Side-chain edits in a nanobody against a Regulator of ribonuclease activity B domain-containing protein

Target sequence: MDLKQQKAETEQVFREIQSMESLPEKACINFQFVTDEPKADWDGFTEAAEAAGYTVEWYEADDEDDEDCLEITTGPVVLTFENLWAEEEKLTLMAAIYGFIADGWGFFEEE

Starting nanobody sequence: EVKLVESGGGLVQPGGSLRLSCAASGFGSFIGRRAWYRQTPGKQRDLVADIDIFGNTNYGDSVKGRFTISRDNTKNTVYLQMNSLKPEDTAVYYCTANNFYGRSGRNRGASWGQGTQVTVSS

A model of the two together, with the target as the first chain:
Amino acid sequence: MDLKQQKAETEQVFREIQSMESLPEKACINFQFVTDEPKADWDGFTEAAEAAGYTVEWYEADDEDDEDCLEITTGPVVLTFENLWAEEEKLTLMAAIYGFIADGWGFFEEE
Amino acid sequence: EVKLVESGGGLVQPGGSLRLSCAASGFGSFIGRRAWYRQTPGKQRDLVADIDIFGNTNYGDSVKGRFTISRDNTKNTVYLQMNSLKPEDTAVYYCTANNFYGRSGRNRGASWGQGTQVTVSS
């Protein structure tokens, strides 16, 4: 995917969410990555993301979701569009090295 | 944690109308798709309608032209307007919400309401 288009989409979604609810000052951001390449390097991506300080969870397909994915979660960050995109861009570029494509994101408050 | 409260179900005669409501609360409850599913005993849940954060909609074939999904983002609520109801619309209707924006449209991690009964009979 074109990074310029991806950034515009993320900004549009983030601004819409801001208009609907009060966002916390800080949140953890979870990103999901998918692949349709048989040679995608799942272990390599996991190791690279963990080395960069992220938490990685492996998510297997089931009856309702026919796609395996990797979920990569940040530590707490100040929740701004700029910080969200900085994380998404970094991880999107990392993912491409290992044959993965960015799917989407969510965020949650740390307790 | 996203919490969902459905309302508006009931008994109605064929040809009648009902409006279901689904109020959501919880952090991030606006991020993803909102949807209505329905289920009759012994069958899998069927998609009735969904709507994304921008208002784009999809409908199951059996309800196109009769049902309309809408969302009111200021109230964090989705509605299902059901017109021209038929006995085969009888089911428990469930709403869903995600706290995850996904480009693939997957229903992974959706929260489900407890359901509201709709019964269409003479």

The target was a Regulator of ribonuclease activity B domain-containing protein from Paracoccaceae. Its site combined a helical face carrying Q12, V13, E16 and I17, strands carrying Q32, Y59 and D103 through F107, and an acidic loop around D66. Both chains are numbered sequentially, without an antibody scheme, and every edited position belongs to the binder. All structures and rankings here were computed, and none came from an experiment.

Each candidate was compared with the baseline, the best design up to that point. The first changed S to G at position 104 in CDR3, where serine hydrogen-bonded to target D103 through both side chain and backbone. It ranked worse. The complex could not be modelled reliably, so the lost hydroxyl and a more flexible loop were only possible causes.

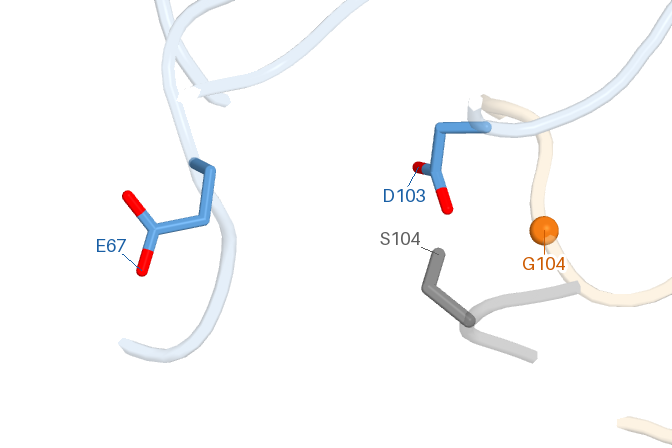
S to G at position 104, with the old side chain in gray, the new residue in orange and target E67 and D103 in blue. Here and below, any dashes link polar atoms that lie close in one sampled model; the text counts only contacts that most of the models share.

Next came F to Y at position 54 in CDR2, whose ring lay against target Q12, V13 and E16. Predicted binding was weaker, and the binder's placement was uncertain. The added hydroxyl may have been hard to accommodate against the helix.

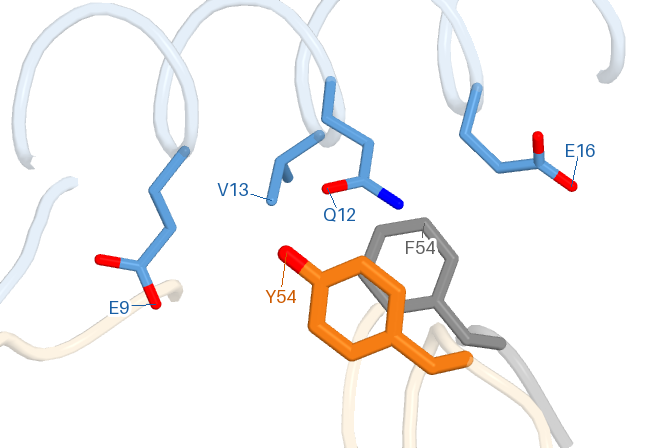
F to Y at position 54, laid onto the baseline pose, with target E9, Q12, V13 and E16.

F to V at position 54 replaced the same ring with a small, branched side chain. The ranking hardly moved. Valine reached only target Q12, but binder I53 gained contact with target I17, perhaps offsetting the loss.

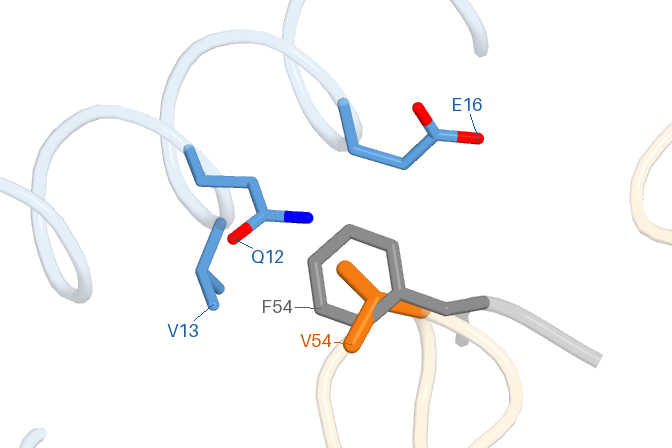
F to V at position 54, with target Q12, V13 and E16.

G to Y at position 102 added a side chain where CDR3 had only grazed target D103 and G104. This candidate ranked better and became the baseline. Tyrosine rested against target Q32 and hydrogen-bonded to it, which probably outweighed the loss of some hydrogen bonding between binder R103 and target D103.

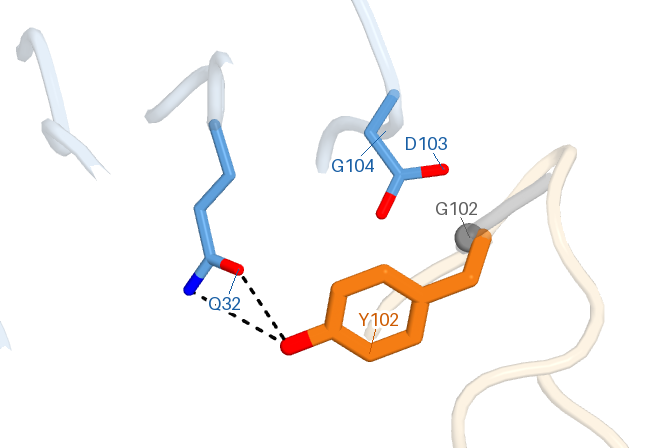
G to Y at position 102, with target Q32, D103 and G104.

One candidate combined F to Y at position 27, Y to K at position 101 and R to K at position 108. Binder F27 had touched target P24 and F107, binder Y101 had covered target V13 and W105, and binder R108 had met target Y59 and the acidic loop. Predicted binding was far weaker, and no dependable pose emerged. Putting a charge on the hydrophobic patch beneath position 101 was a plausible cause, though that edit was never tested alone.

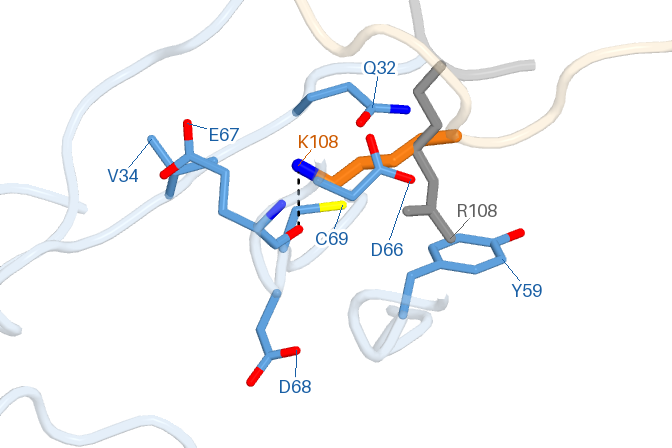
R to K at position 108, with target residues including Y59, D66 and C69.

R to N at position 103 replaced an arginine that formed salt bridges with target E9 and E88 and a hydrogen bond with target T10. The result was a poorer predicted binder. Asparagine made little contact, the pose shifted, and binder Y102 lost target Q32. A short, neutral amide apparently could not stand in for a long, positive side chain between the glutamates.

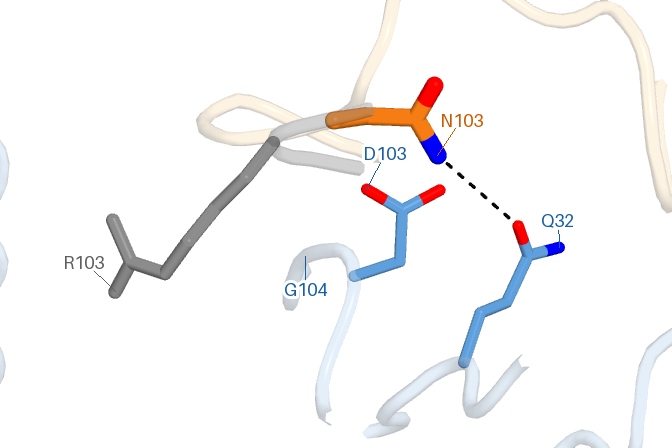
R to N at position 103, with the old binder laid onto the new pose beside target Q32, D103 and G104.

F to L at position 54 again edited the ring facing target Q12, V13 and E16. Predicted binding was stronger, and the edit was carried forward. Leucine kept target Q12 and V13, while binder I53 also reached that valine. Leucine may have fitted the helix more comfortably than an aromatic ring while covering more of it than the shorter V54 had.

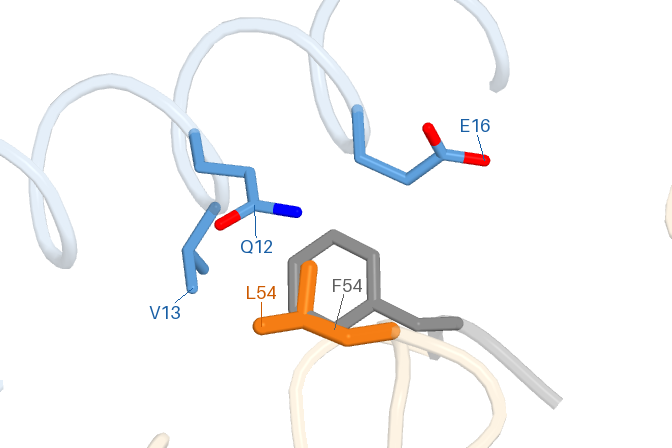
F to L at position 54, with target Q12, V13 and E16.

Y to M at position 102 removed the tyrosine that engaged target Q32. This candidate ranked worse. Methionine only skimmed the surface, and binder R106 lost its salt bridge to target D66. The flexible, nonpolar side chain probably offered little in return for tyrosine's packing and hydrogen bond.

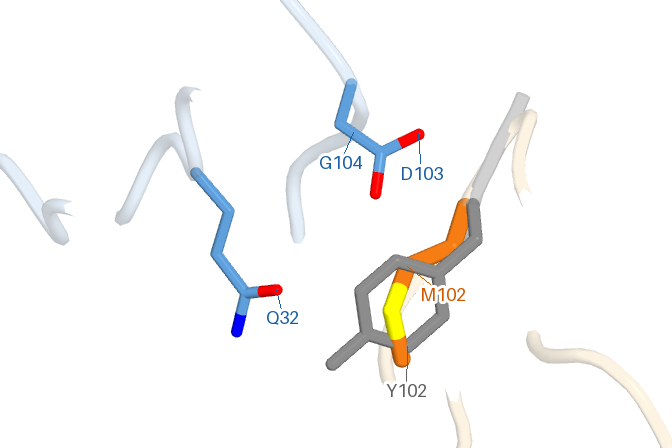
Y to M at position 102, with target Q32, D103 and G104.

R to M at position 34, Y to T at position 102 and R to S at position 106 came together. Binder R34 had no consistent partner, binder Y102 engaged target Q32, and binder R106 contacted target Q32, V34, D66 and D103. The combination was a better predicted binder and became the baseline. Methionine also lacked a partner, threonine sat against target D103, and serine hydrogen-bonded to target D66.

CDR1 contacts changed too. Binder S29 bonded to the backbone of target F107 and binder F30 settled onto target W105 and G106, while binder F27 and I31 lost contacts. This rearrangement may have contributed, but no single edit could be credited.

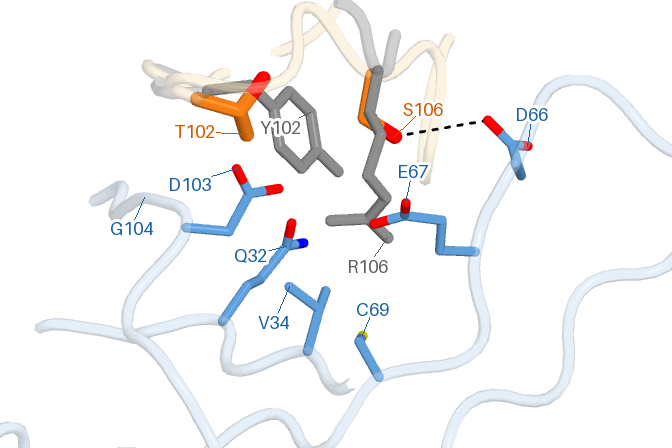
R to S at position 106 and Y to T at position 102, with target residues including Q32, D66 and D103.

Another candidate joined F to I at position 30, L to S at position 54 and F to A at position 100. Binder F30 had spanned target I17 and W105 through F107, binder L54 had lain along the helix, and binder F100 had covered target N30, Q32 and G106. It ranked far worse. Serine hydrogen-bonded to target E16, but isoleucine had no lasting contact and alanine very little. Losing so much hydrophobic packing at once was the likely cost.

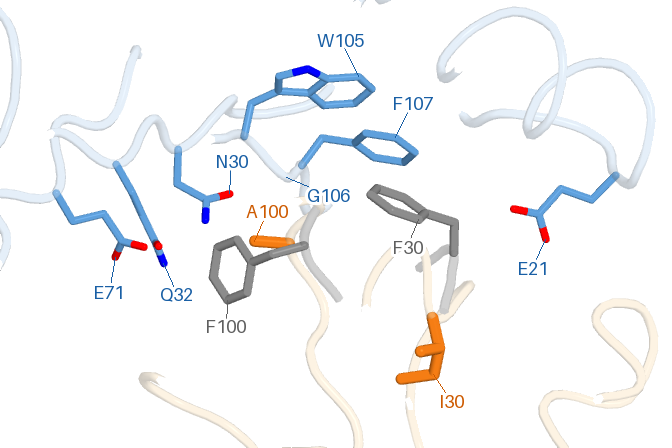
F to I at position 30 and F to A at position 100, with target residues including Q32, W105 and F107.

S to R at position 29, F to Y at position 30 and I to R at position 53 followed. The serine had bonded to target F107, the phenylalanine had bridged helix and strand, and the isoleucine had touched target I17 and M20. Predicted binding was much weaker. Yet binder R29 reached target F108, binder Y30 kept most of the ring's contacts apart from target W105, and binder R53 formed a salt bridge with target E21. These contacts did not explain so large a drop.

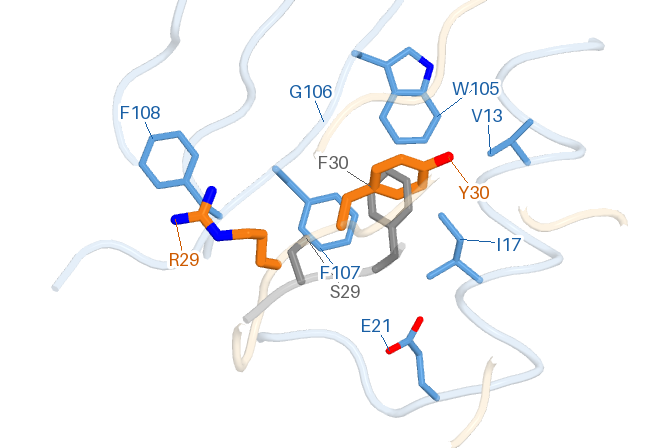
F to Y at position 30 and S to R at position 29, with target residues including I17, W105, F107 and F108.

R to Y at position 108 replaced an arginine that lay across target Q32, Y59 and C69 and paired with the charge of target D103. Predicted binding was essentially unchanged, and the baseline stayed. Tyrosine covered the same patch and hydrogen-bonded to target E71, suggesting that a positive charge was dispensable here.

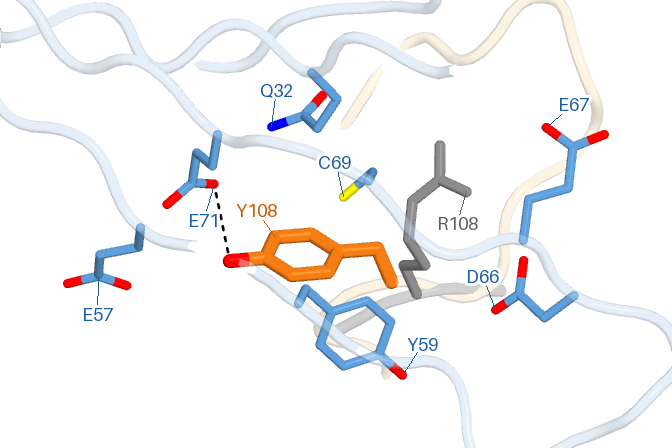
R to Y at position 108, with target residues including Q32, Y59, C69 and E71.

F to D at position 30 put an acid in place of the ring spanning target I17 and W105 through F107. This was a far poorer predicted binder. Aspartate retained only target F107, and binder S29 and F100 also lost contacts. A small, charged group was probably ill suited to this nonpolar surface.

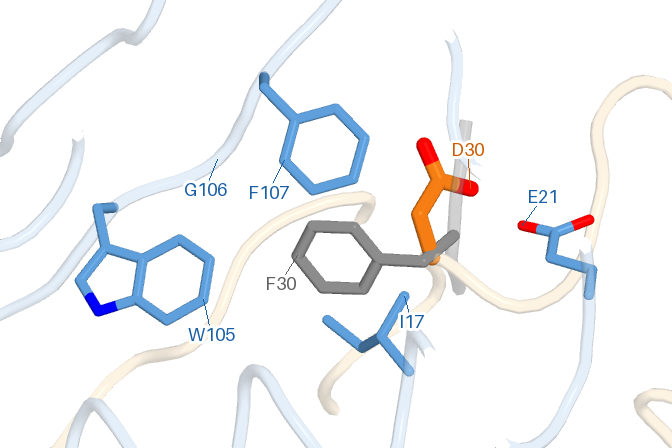
F to D at position 30, with target I17, E21, W105, G106 and F107.

R to K at position 108, now on its own, edited the arginine over target Q32, Y59 and C69. It ranked about level with the baseline and was not kept. Lysine preserved that packing and formed a salt bridge with target E71 instead of D103, apparently an even trade.

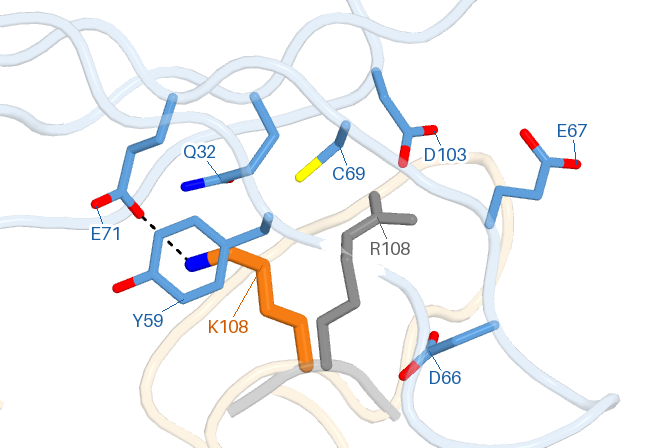
R to K at position 108, with target residues including Y59, E71 and D103.

F to I at position 30, also alone, swapped the ring on target I17 and the neighbouring strand for a branched side chain. Predicted binding was weaker. Isoleucine held no stable contact, and binder S29 lost its bond to target F107. Hydrophobicity seemed insufficient without the ring's reach and flat shape.

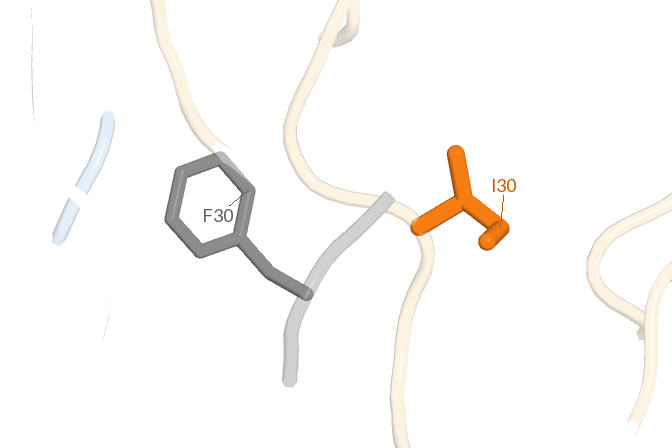
F to I at position 30, with the old binder laid onto the new pose and no target residue near enough to draw.

L to F at position 54 restored the starting residue where leucine touched target Q12, V13 and E16. It ranked worse, in agreement with the earlier comparison. Phenylalanine touched the same residues, so those contacts did not account for the preference, although binder R108 lost its packing against target Q32.

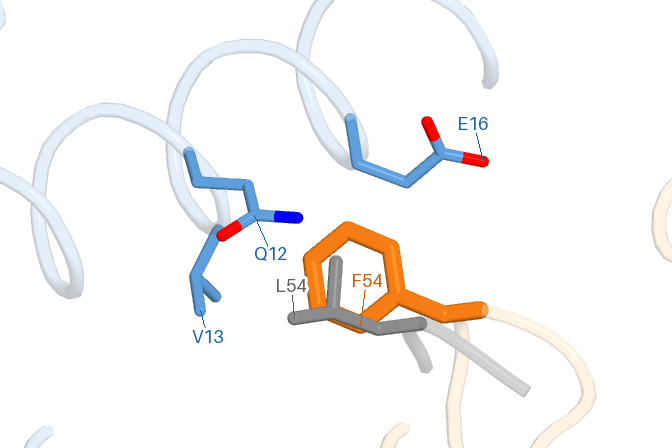
L to F at position 54, with target Q12, V13 and E16.

L to N at position 54, S to E at position 106 and N to Y at position 107 altered the leucine on the helix and the residues hydrogen-bonded to target D66. The candidate ranked far worse. Asparagine and tyrosine scarcely met the target, and glutamate sat close to the negative charge of target D66. Repulsion, lost hydrogen bonds and lost packing could all have contributed.

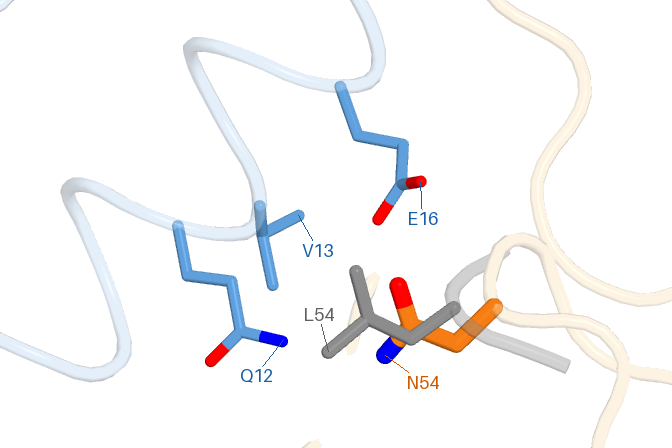
L to N at position 54, with target Q12, V13 and E16.

F to G at position 100 removed the ring covering target N30, Q32 and G106. The ranking was about the same, and the baseline was retained. Glycine made only glancing contact, while binder I53 shifted toward target V13 and E16 and binder N73 hydrogen-bonded to that glutamate. Either those gains compensated, or the ring contributed less than its contacts implied.

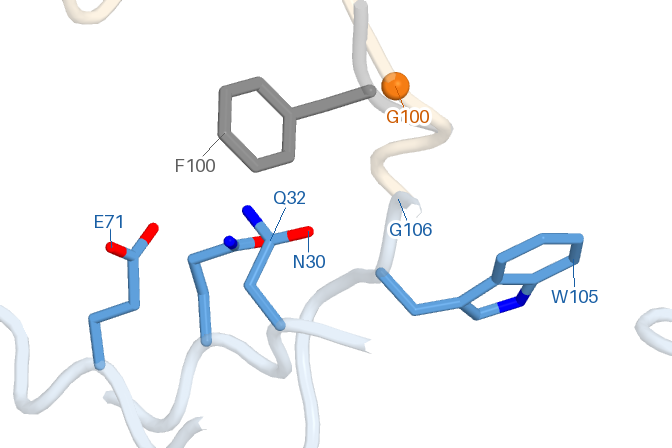
F to G at position 100, with target N30, Q32, E71, W105 and G106.

F to V at position 30, F to Y at position 100 and R to S at position 103 changed both rings on the target's strands and the arginine paired with target E9 and E88. The result was a poorer predicted binder. Valine kept only target I17, tyrosine kept only target Q32, and serine hydrogen-bonded to target D103 without replacing the salt bridges. Earlier single edits pointed to positions 30 and 103 as the likelier causes.

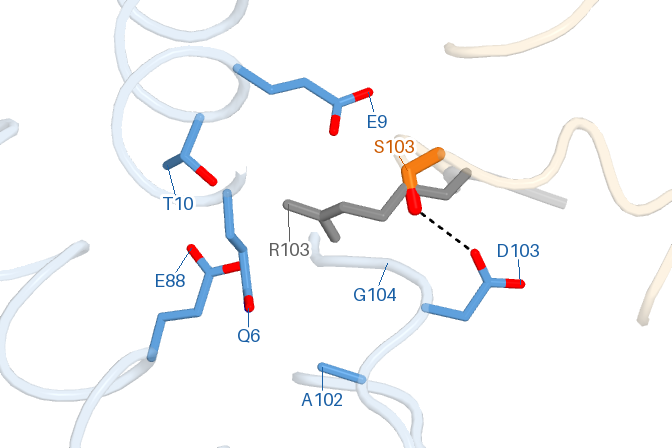
R to S at position 103, with target residues including E9, E88 and D103.

The best design overall carried R to M at position 34, F to L at position 54, G to T at position 102 and R to S at position 106. It ranked far better than the start, and its interface was modelled with confidence.

Best design sequence: EVKLVESGGGLVQPGGSLRLSCAASGFGSFIGRMAWYRQTPGKQRDLVADIDILGNTNYGDSVKGRFTISRDNTKNTVYLQMNSLKPEDTAVYYCTANNFYTRSGSNRGASWGQGTQVTVSS

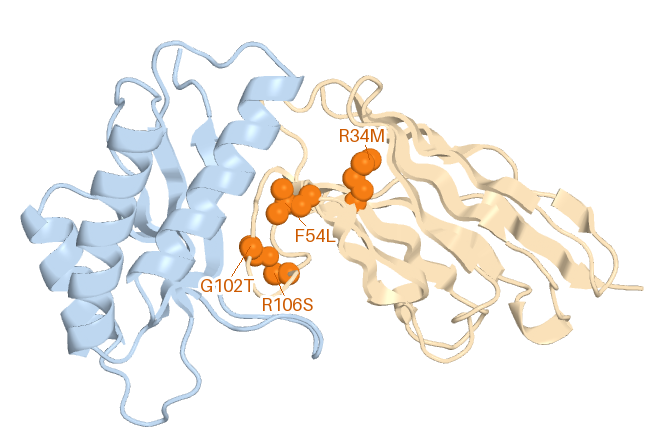
The whole complex, with the target in pale blue, the binder in pale orange and side chains that differ from the start as orange spheres.

Against this target, the predictions favored phenylalanine at binder position 30, bridging target I17 and the strand from W105 to F107, and leucine at position 54 against the helix. In CDR3 they favored arginine at position 103 for target E9 and E88, and serine at position 104 for target D103. Support for binder Y101 on target W105, T102 on target D103 and a small, neutral residue at position 106 beside target D66 came only from combined edits. Position 108 accepted arginine, lysine or tyrosine, and position 100 tolerated losing its ring.

The predictions disfavored a smaller or acidic residue at position 30, an aromatic ring at position 54, a short, neutral residue at position 103 and glycine at position 104. Less directly, they argued against polar or charged side chains on the hydrophobic part of the helix and against a negative charge near target D66.